Substitutions in a nanobody against a Burkholderiales DUF7674 family protein

The target is a DUF7674 family protein from Burkholderiales: MMEEVHTIFLNNLTRIQAIHQAKVAAVQYWGDDIPLTVLFAELGRAIVSEFEKFSHEERAYVFDVVEQGMNSSDAVLSTAVATGLLEAISAKISKDPNLDRKLDSQLGTVSKKYLNDWSNWHTSK

The starting nanobody, numbered sequentially rather than by an antibody scheme, is: QVQLVESGGGLVQAGGSLRLSCAASGYTFSILFMGWFRQAPGKEREGVAAMGSGSGSTLYADSVKGRFTISRDKGKNTVYLQMDSLKPEDTATYYCAATVLVSRNDIEKQWGQGTQVTVSS

In silico complex, binder last:
């Protein structure tokens, strides 16, 4: 089920044309009933792929929307942003230190904390 | 607060198998990922395996890759650790842990009580 808050998040994020195109492609490939986390993973990969082409303003906007999703009171949305979108970003930038550094500077506080905890999953701290 | 309940520990011969379970319950919360840690006497607690709640992405310690498999029950907050080809050095108390989004800007790890796994020669 798609809650109104999920739709608002997607509409905000897909105002960026490259991300909208990624959503269309993902739905075309997976079908209209694509799971939210799978969709968000495709969007995260697109953000990384298109990052260098985004303007300064687009980068700030995209990562602000992502941070708003992480701070959502809707557990389904925040989980999908973390475990779908952010994990896909982390996986894709892990082999590109230059891009990793640039993306890290754009991440909001909760997004950055999540990725740090995910990357350091193996510690008890 | 999430409540994590482990089960499935025990005594097993080297080369044998065990399956641990961890059920999460409690008040509404954003569980971001769940996983397993272990602590042998005199050693620091170390991560064994983790799984993202949404994506199902998995992570493993190098020492258990190919021998342990983390999985989850569809539609439930239960994770499993299938432990195959067990070695005496796998002997430890195994803890379930959940990384939880507890408030704006606040992520914390919450822990189960632990279950003992003993692997005999």
């Amino acid at each position: 089920m798609m809650e109104e808050v999920h739709t608002i998040f997607l509409n905000n994020l897909t105002r960026i044309q490259a991300i909208h195109q990624a959503k269309v492609a993902a739905v075309q490939y997976w079908g209209d009933d694509i799971p939210l986390t799978v969709l968000f993973a495709e969007l995260g990969r697109a953000i990384v792929s298109e990052f260098e082409k985004f303007s300064h303003e687009e980068r700030a906007y995209v990562f602000d929307v992502v941070e708003q999703g992480m701070n959502s009171s809707d557990a389904v949305l925040s989980t999908a942003v973390a475990t779908g979108l952010l994990e896909a970003i982390s996986a894709k930038i892990s082999k590109d230190p230059n891009l990793d550094r640039k993306l890290d500077s754009q991440l909001g506080t909760v997004s950055k904390k999540y990725l740090n905890d995910w990357s350091n999953w193996h510690t008890s701290k | 607060q999430v409540q994590l309940v482990e089960s499935g520990g025990g005594l097993v011969q080297a080369g044998g198998s065990l399956r641990l379970s961890c059920a999460a319950s409690g008040y509404t919360f954003s569980i971001l990922f769940m996983g397993w840690f272990r602590q042998a006497p005199g050693k620091e607690r170390e991560g064994v395996a983790a799984m993202g709640s949404g994506s199902g992405s998995t992570l493993y310690a190098d020492s258990v890759k190919g021998r342990f498999t983390i999985s989850r029950d569809k539609g439930k907050n239960t994770v499993y650790l299938q432990m195959d080809s067990l070695k005496p050095e796998d002997t430890a108390t195994y803890y379930c842990a959940a990384t939880v989004l507890v408030s704006r800007n606040d992520i914390e790890k919450q822990w189960g009580q632990g279950t003992q796994v003993t692997v005999s020669s």

All structures and binding effects described here are computed predictions, and none has been measured.

Trial 1 changes threonine 99 to tyrosine in the binder's CDR3 and scores far above the starting design. The starting nanobody cannot be placed reliably on the target, whereas the variant docks with Tyr99 hydrogen-bonded to the backbone of target Trp121. The longer aromatic side chain probably provides an anchor beyond threonine's reach. This variant becomes the current lead.

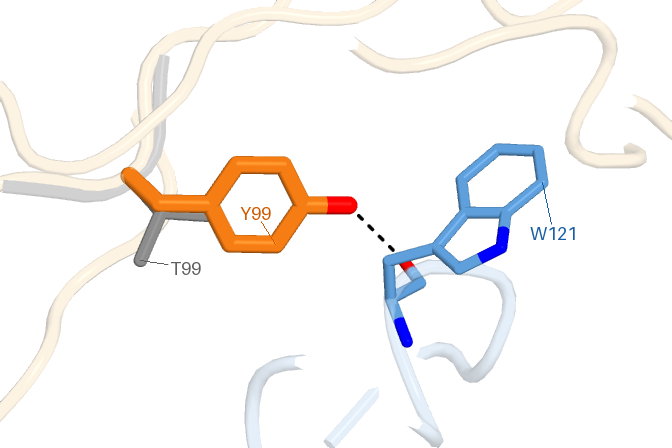
Threonine 99 to tyrosine near target Trp121, with the old binder overlaid on the new pose, the old side chain gray, the new one orange and the target blue. In every panel, a dashed line is a polar contact in that particular model; the discussion ignores those that don't recur across predictions.

Trial 2 combines phenylalanine 29 to glycine in CDR1, glycine 52 to arginine in CDR2 and lysine 109 to phenylalanine in CDR3, and is strongly favored by the calculation. Gly52 only grazes target Thr83, Glu87 and Trp118, but Arg52 rests against all three, forms a salt bridge with Glu87 and hydrogen-bonds to target Tyr114. Position 29 stays peripheral, while position 109 trades a hydrogen bond to the backbone of target Thr123 for packing against Ser124.

The pose also shifts, bringing binder Ser30 against target Ala75 and Ser78 and moving binder Leu32 from target Thr79 to Ala82. This trial alone cannot apportion the gain, and all three substitutions are carried forward.

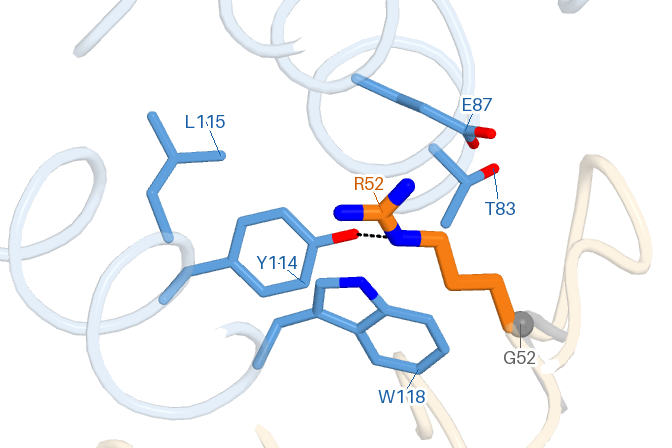
Glycine 52 to arginine among target Thr83, Glu87, Tyr114 and Trp118, with the old binder overlaid on the new pose.

In trial 3, serine 30 to glycine in CDR1 scores below the current lead. Ser30 lies against target Ala75 and hydrogen-bonds to Ser78, and glycine hardly reaches either. Losing this small polar anchor appears to outweigh new contacts made by binder Ile107, so serine stays.

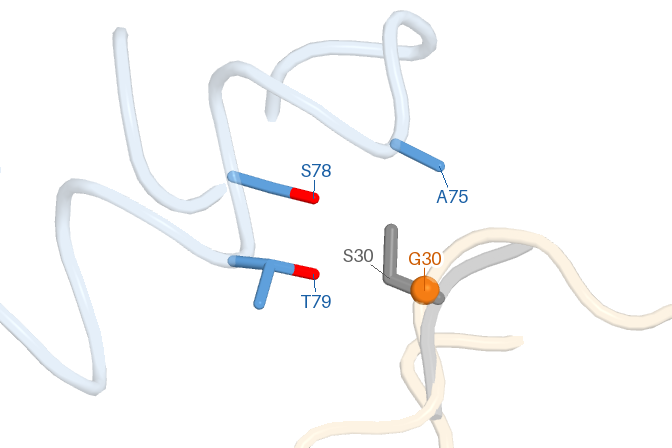
Serine 30 to glycine beside target Ala75, Ser78 and Thr79.

Serine 55 to asparagine in CDR2, trial 4, is strongly disfavored and is not kept. Ser55 hydrogen-bonds to target Glu87 and, through its backbone, to Thr83, while Asn55 merely brushes Glu87. Binder Arg52, Gly54 and Ser57 also lose hydrogen bonds, suggesting that the larger amide unsettles the surrounding loop.

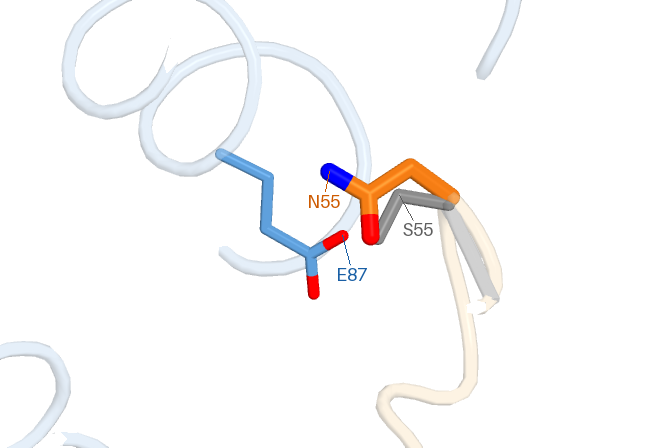
Serine 55 to asparagine near target Glu87, with the old binder overlaid on the new pose.

Trial 5 changes phenylalanine 33 to glutamine in CDR1, glycine 54 to glutamine in CDR2 and tyrosine 99 to aspartate in CDR3, and scores far below the current lead. No reliable complex is predicted. In the lead, Phe33 sits against target Tyr114 and Trp118, the Gly54 backbone bonds to target Thr83, and Tyr99 now contacts target Tyr114 and hydrogen-bonds to Asp117. Lost aromatic packing and a negative charge near Asp117 are both plausible causes.

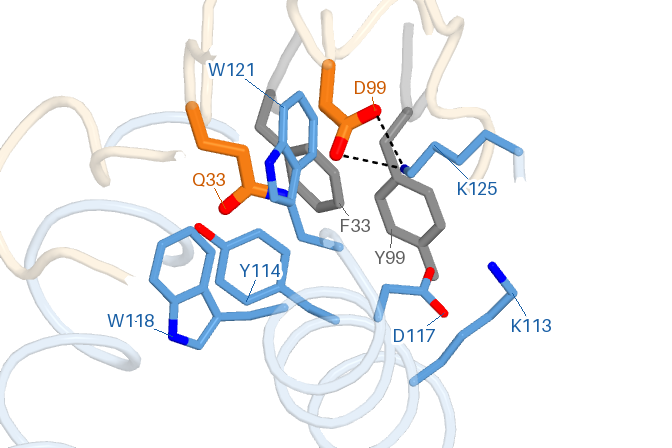
Phenylalanine 33 to glutamine and tyrosine 99 to aspartate near target Tyr114, Asp117 and Trp118.

In trial 6, phenylalanine 33 to threonine, leucine 59 to valine in CDR2 and asparagine 105 to methionine in CDR3 are together heavily disfavored. Again the binder has no dependable placement. Leu59 normally covers target Trp118 and Trp121, while Asn105 hydrogen-bonds to target Asn71 and contacts Val110. Shorter side chains may leave the target's rings poorly covered, and methionine lacks asparagine's amide, but these effects are not separated.

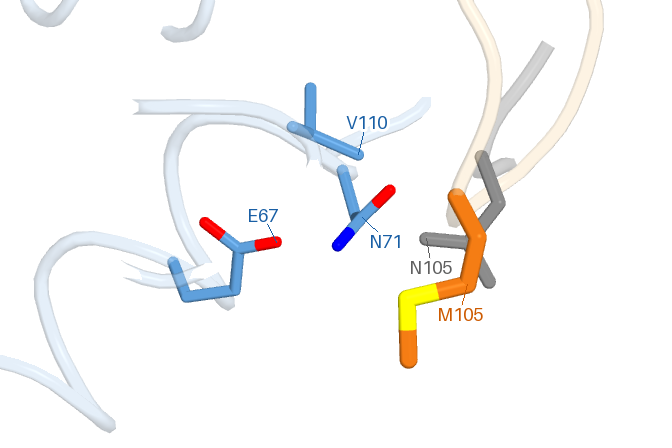
Asparagine 105 to methionine near target Glu67, Asn71 and Val110.

Trial 7 groups phenylalanine 33 to threonine, serine 55 to aspartate and leucine 59 to methionine, and scores far below the current lead. The variant yields no trustworthy pose. Aspartate may be repelled by target Glu87, the partner of binder Ser55, while the other substitutions alter residues that cover target Trp118. Trials 5 to 7 all remove the binder's Phe33 ring, though never alone, and none is retained.

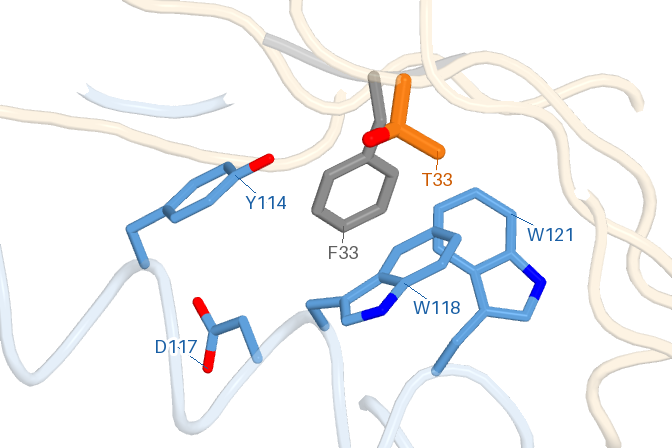
Phenylalanine 33 to threonine near target Tyr114, Trp118 and Trp121.

Arginine 52 to leucine, in trial 8, is strongly disfavored by the calculation. Leucine still lies against target Thr83, Glu87 and Trp118, but loses the salt bridge to Glu87 and the hydrogen bond to Tyr114. Binder Ser55 also loses its backbone bond to target Thr83. Packing alone seems insufficient here, and arginine remains.

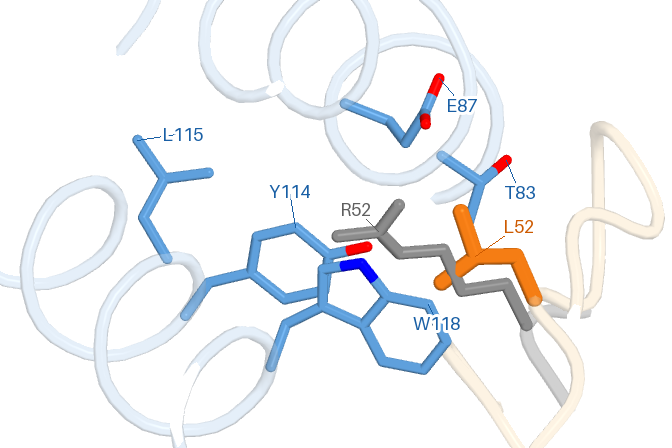
Arginine 52 to leucine among target Thr83, Glu87, Tyr114 and Trp118.

With glycine 54 to proline in CDR2, plus asparagine 105 to valine and isoleucine 107 to threonine in CDR3, trial 9 scores far below the current lead. It gives no credible docking and is discarded. Proline could distort the backbone that bonds to target Thr83, valine has no amide for target Asn71, and threonine offers less nonpolar surface to target Lys113. Any of these might contribute.

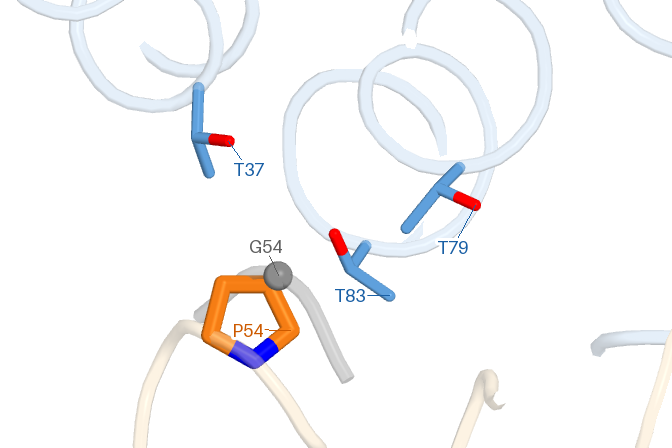
Glycine 54 to proline near target Thr37, Thr79 and Thr83.

Trial 10, isoleucine 107 to leucine, scores above the current lead and replaces it. Ile107 leans on target Lys113, whereas Leu107 also reaches Val110 and Tyr114. The two side chains are equal in size, so moving the branch farther from the backbone probably improves the fit against this helix.

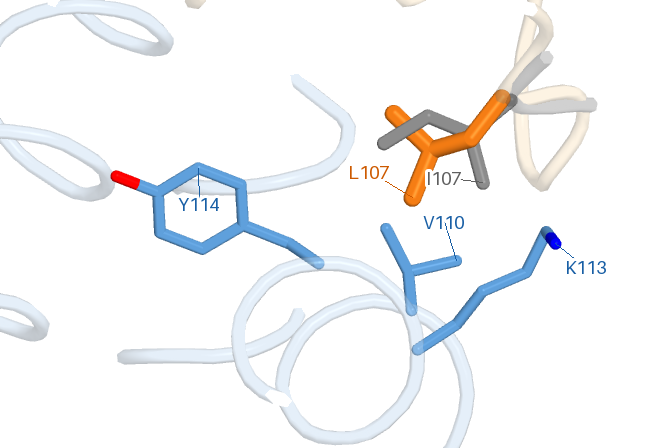
Isoleucine 107 to leucine beside target Val110, Lys113 and Tyr114.

In trial 11, arginine 104 to tyrosine in CDR3 scores about level with the current lead, which is unchanged. Either side chain rests on target Asn71, suggesting that this contact does not need a positive charge.

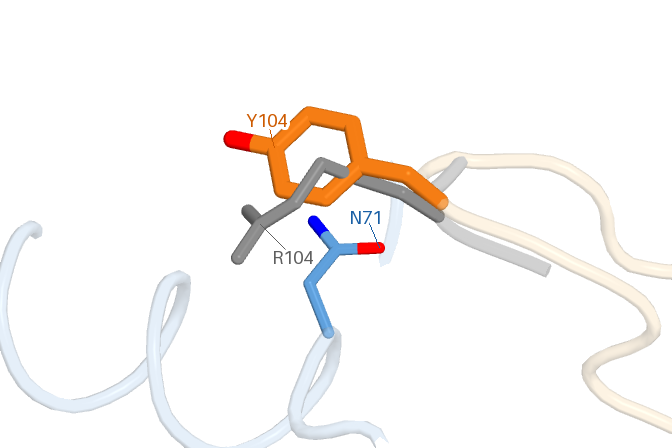
Arginine 104 to tyrosine beside target Asn71.

Trial 12 reverts arginine 52 to glycine, and the calculation strongly disfavors it. The salt bridge and hydrogen bond disappear, leaving only faint contact with target Thr83 and Trp118, and binder Ala50, Gly54 and Asn105 lose contacts too. This isolates one substitution from trial 2 and shows that the current lead depends on Arg52 for its predicted binding. The contributions of Gly29 and Phe109 remain unresolved.

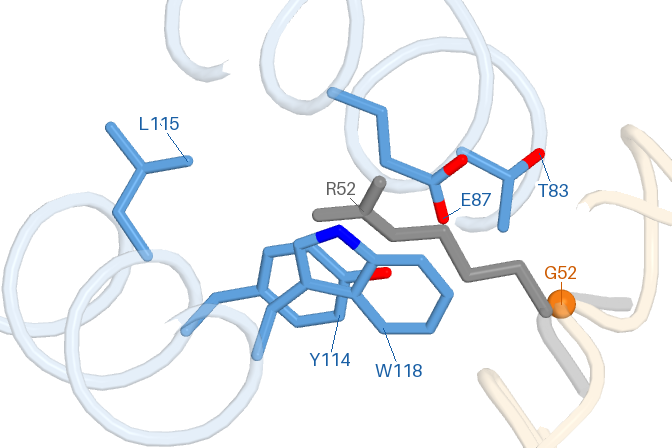
Arginine 52 to glycine among target Thr83, Glu87, Tyr114 and Trp118.

Serine 57 to asparagine in CDR2 scores far below the current lead in trial 13. Ser57 hydrogen-bonds to target Glu87, whereas Asn57 loses that bond and only skims target Trp118. An amide can also donate hydrogen bonds, so the preference for serine probably reflects length and geometry.

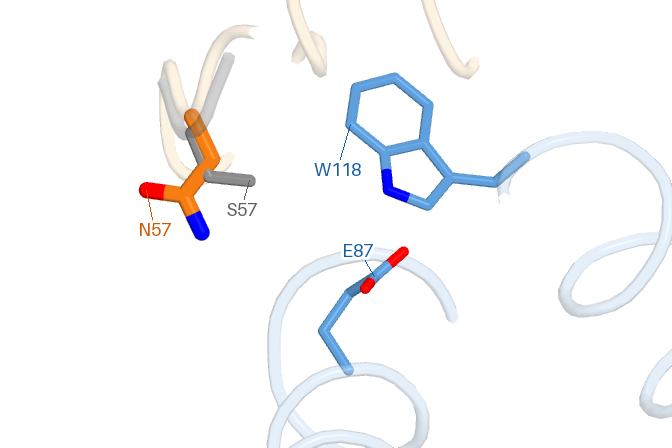
Serine 57 to asparagine near target Glu87 and Trp118.

Trial 14 repeats serine 55 to asparagine, now with Leu107 present, and is again strongly disfavored. This time Asn55 hydrogen-bonds to the backbone of target Thr83, but binder positions 55 and 57 both lose their bonds to target Glu87. The new bond apparently cannot compensate, and both serines stay.

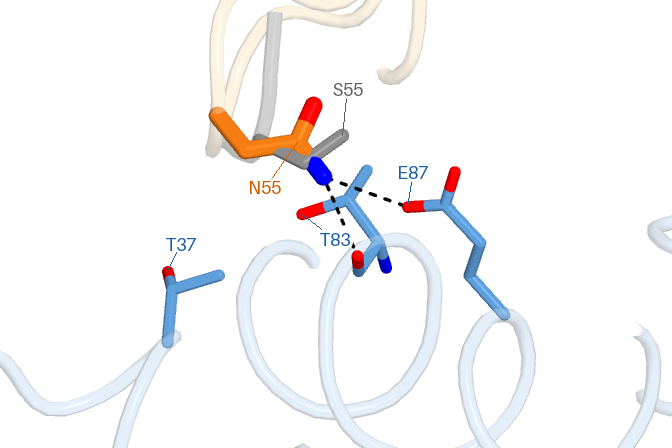
Serine 55 to asparagine near target Thr37, Thr83 and Glu87.

Trial 15 brings together phenylalanine 33 to tryptophan, arginine 52 to leucine and the adjacent serine 53 to valine, and scores far below the current lead. Trp33 extends its packing to target Trp121, while Val53 gives up serine's marginal contacts. Leu52, Ser55 and Ser57 all disengage from target Glu87. Because Leu52 alone is strongly disfavored, this rejected variant says little about tryptophan at position 33.

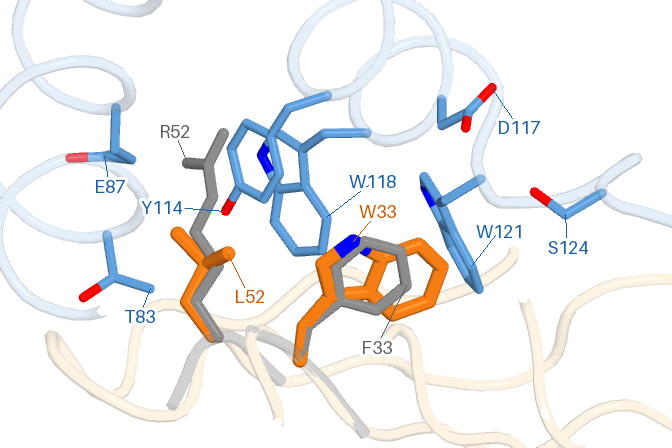
Arginine 52 to leucine and phenylalanine 33 to tryptophan near target Glu87, Tyr114, Trp118 and Trp121.

Arginine 104 to leucine, trial 16, is neither clearly favored nor disfavored, and arginine is retained. Leucine keeps the contact with target Asn71, as tyrosine does, so this position appears to accept charged, aromatic and aliphatic side chains alike.

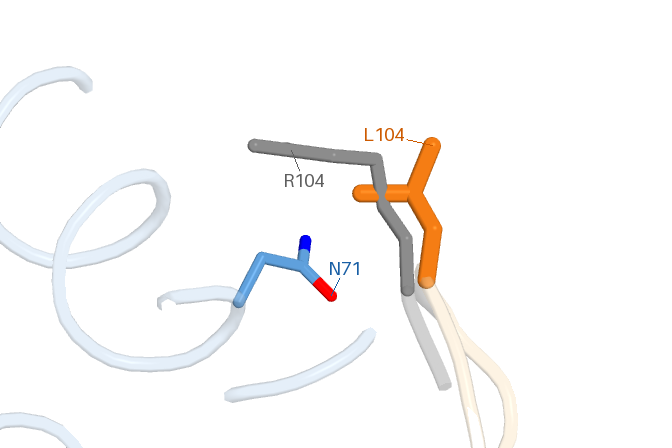
Arginine 104 to leucine beside target Asn71.

In trial 17, leucine 32 to threonine in CDR1, arginine 52 to serine and asparagine 105 to glutamine together score far below the current lead. Ser52 hydrogen-bonds to target Glu87 but cannot form a salt bridge. Gln105 touches target Asn71 without the former hydrogen bonds, and Thr32 keeps target Tyr114 while exchanging Ala82 for Thr83. Binder Ser30 and Ala50 also lose contacts, and gains at Gly29 and Leu101 appear too small to offset the combined losses.

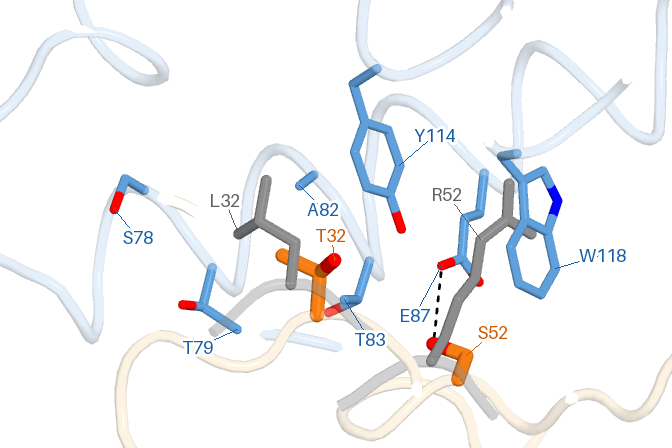
Arginine 52 to serine and leucine 32 to threonine near target Ala82, Thr83, Glu87 and Tyr114.

The best design overall comes from trial 10. It carries Gly29, Arg52, Tyr99, Leu107 and Phe109, scores far above the start and has a confidently predicted interface. Its sequence is: QVQLVESGGGLVQAGGSLRLSCAASGYTGSILFMGWFRQAPGKEREGVAAMRSGSGSTLYADSVKGRFTISRDKGKNTVYLQMDSLKPEDTATYYCAAYVLVSRNDLEFQWGQGTQVTVSS

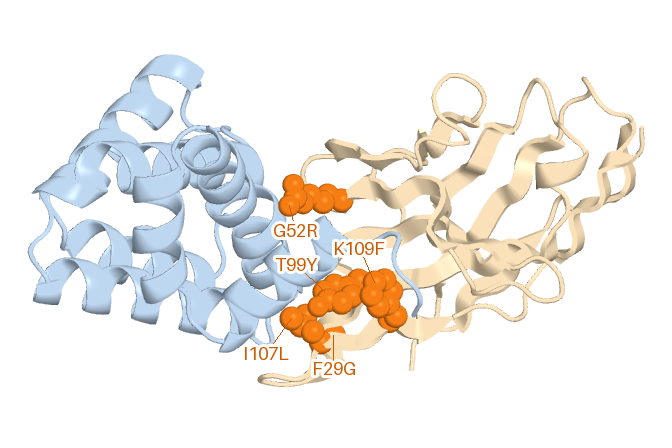
The whole final complex, with the target pale blue, the binder pale orange and side chains that differ from the start as orange spheres.

The predictions favor a binder that surrounds target Glu87 with a long, positively charged arginine at position 52 and small hydroxyl side chains at 55 and 57. They also favor tyrosine at 99 against target Tyr114 and Asp117, leucine at 107 across target Val110, Lys113 and Tyr114, and serine at 30 beside target Ser78.

Less directly supported, because they change only in combination, are hydrophobic Leu32, Phe33 and Leu59 over the target's aromatic patch of Tyr114, Trp118 and Trp121, Gly54 beside target Thr83, and Asn105 bonded to target Asn71. Binder Phe109 and the untested framework residues Phe37, Glu44, Gly47 and Trp111 meet the target's C-terminal tail, and position 104 tolerates varied chemistry. The calculation argues against replacing Arg52 with a neutral residue, enlarging Ser55 or Ser57 to asparagine, removing the Ser30 side chain and, less certainly, giving up the aromatic ring at position 33.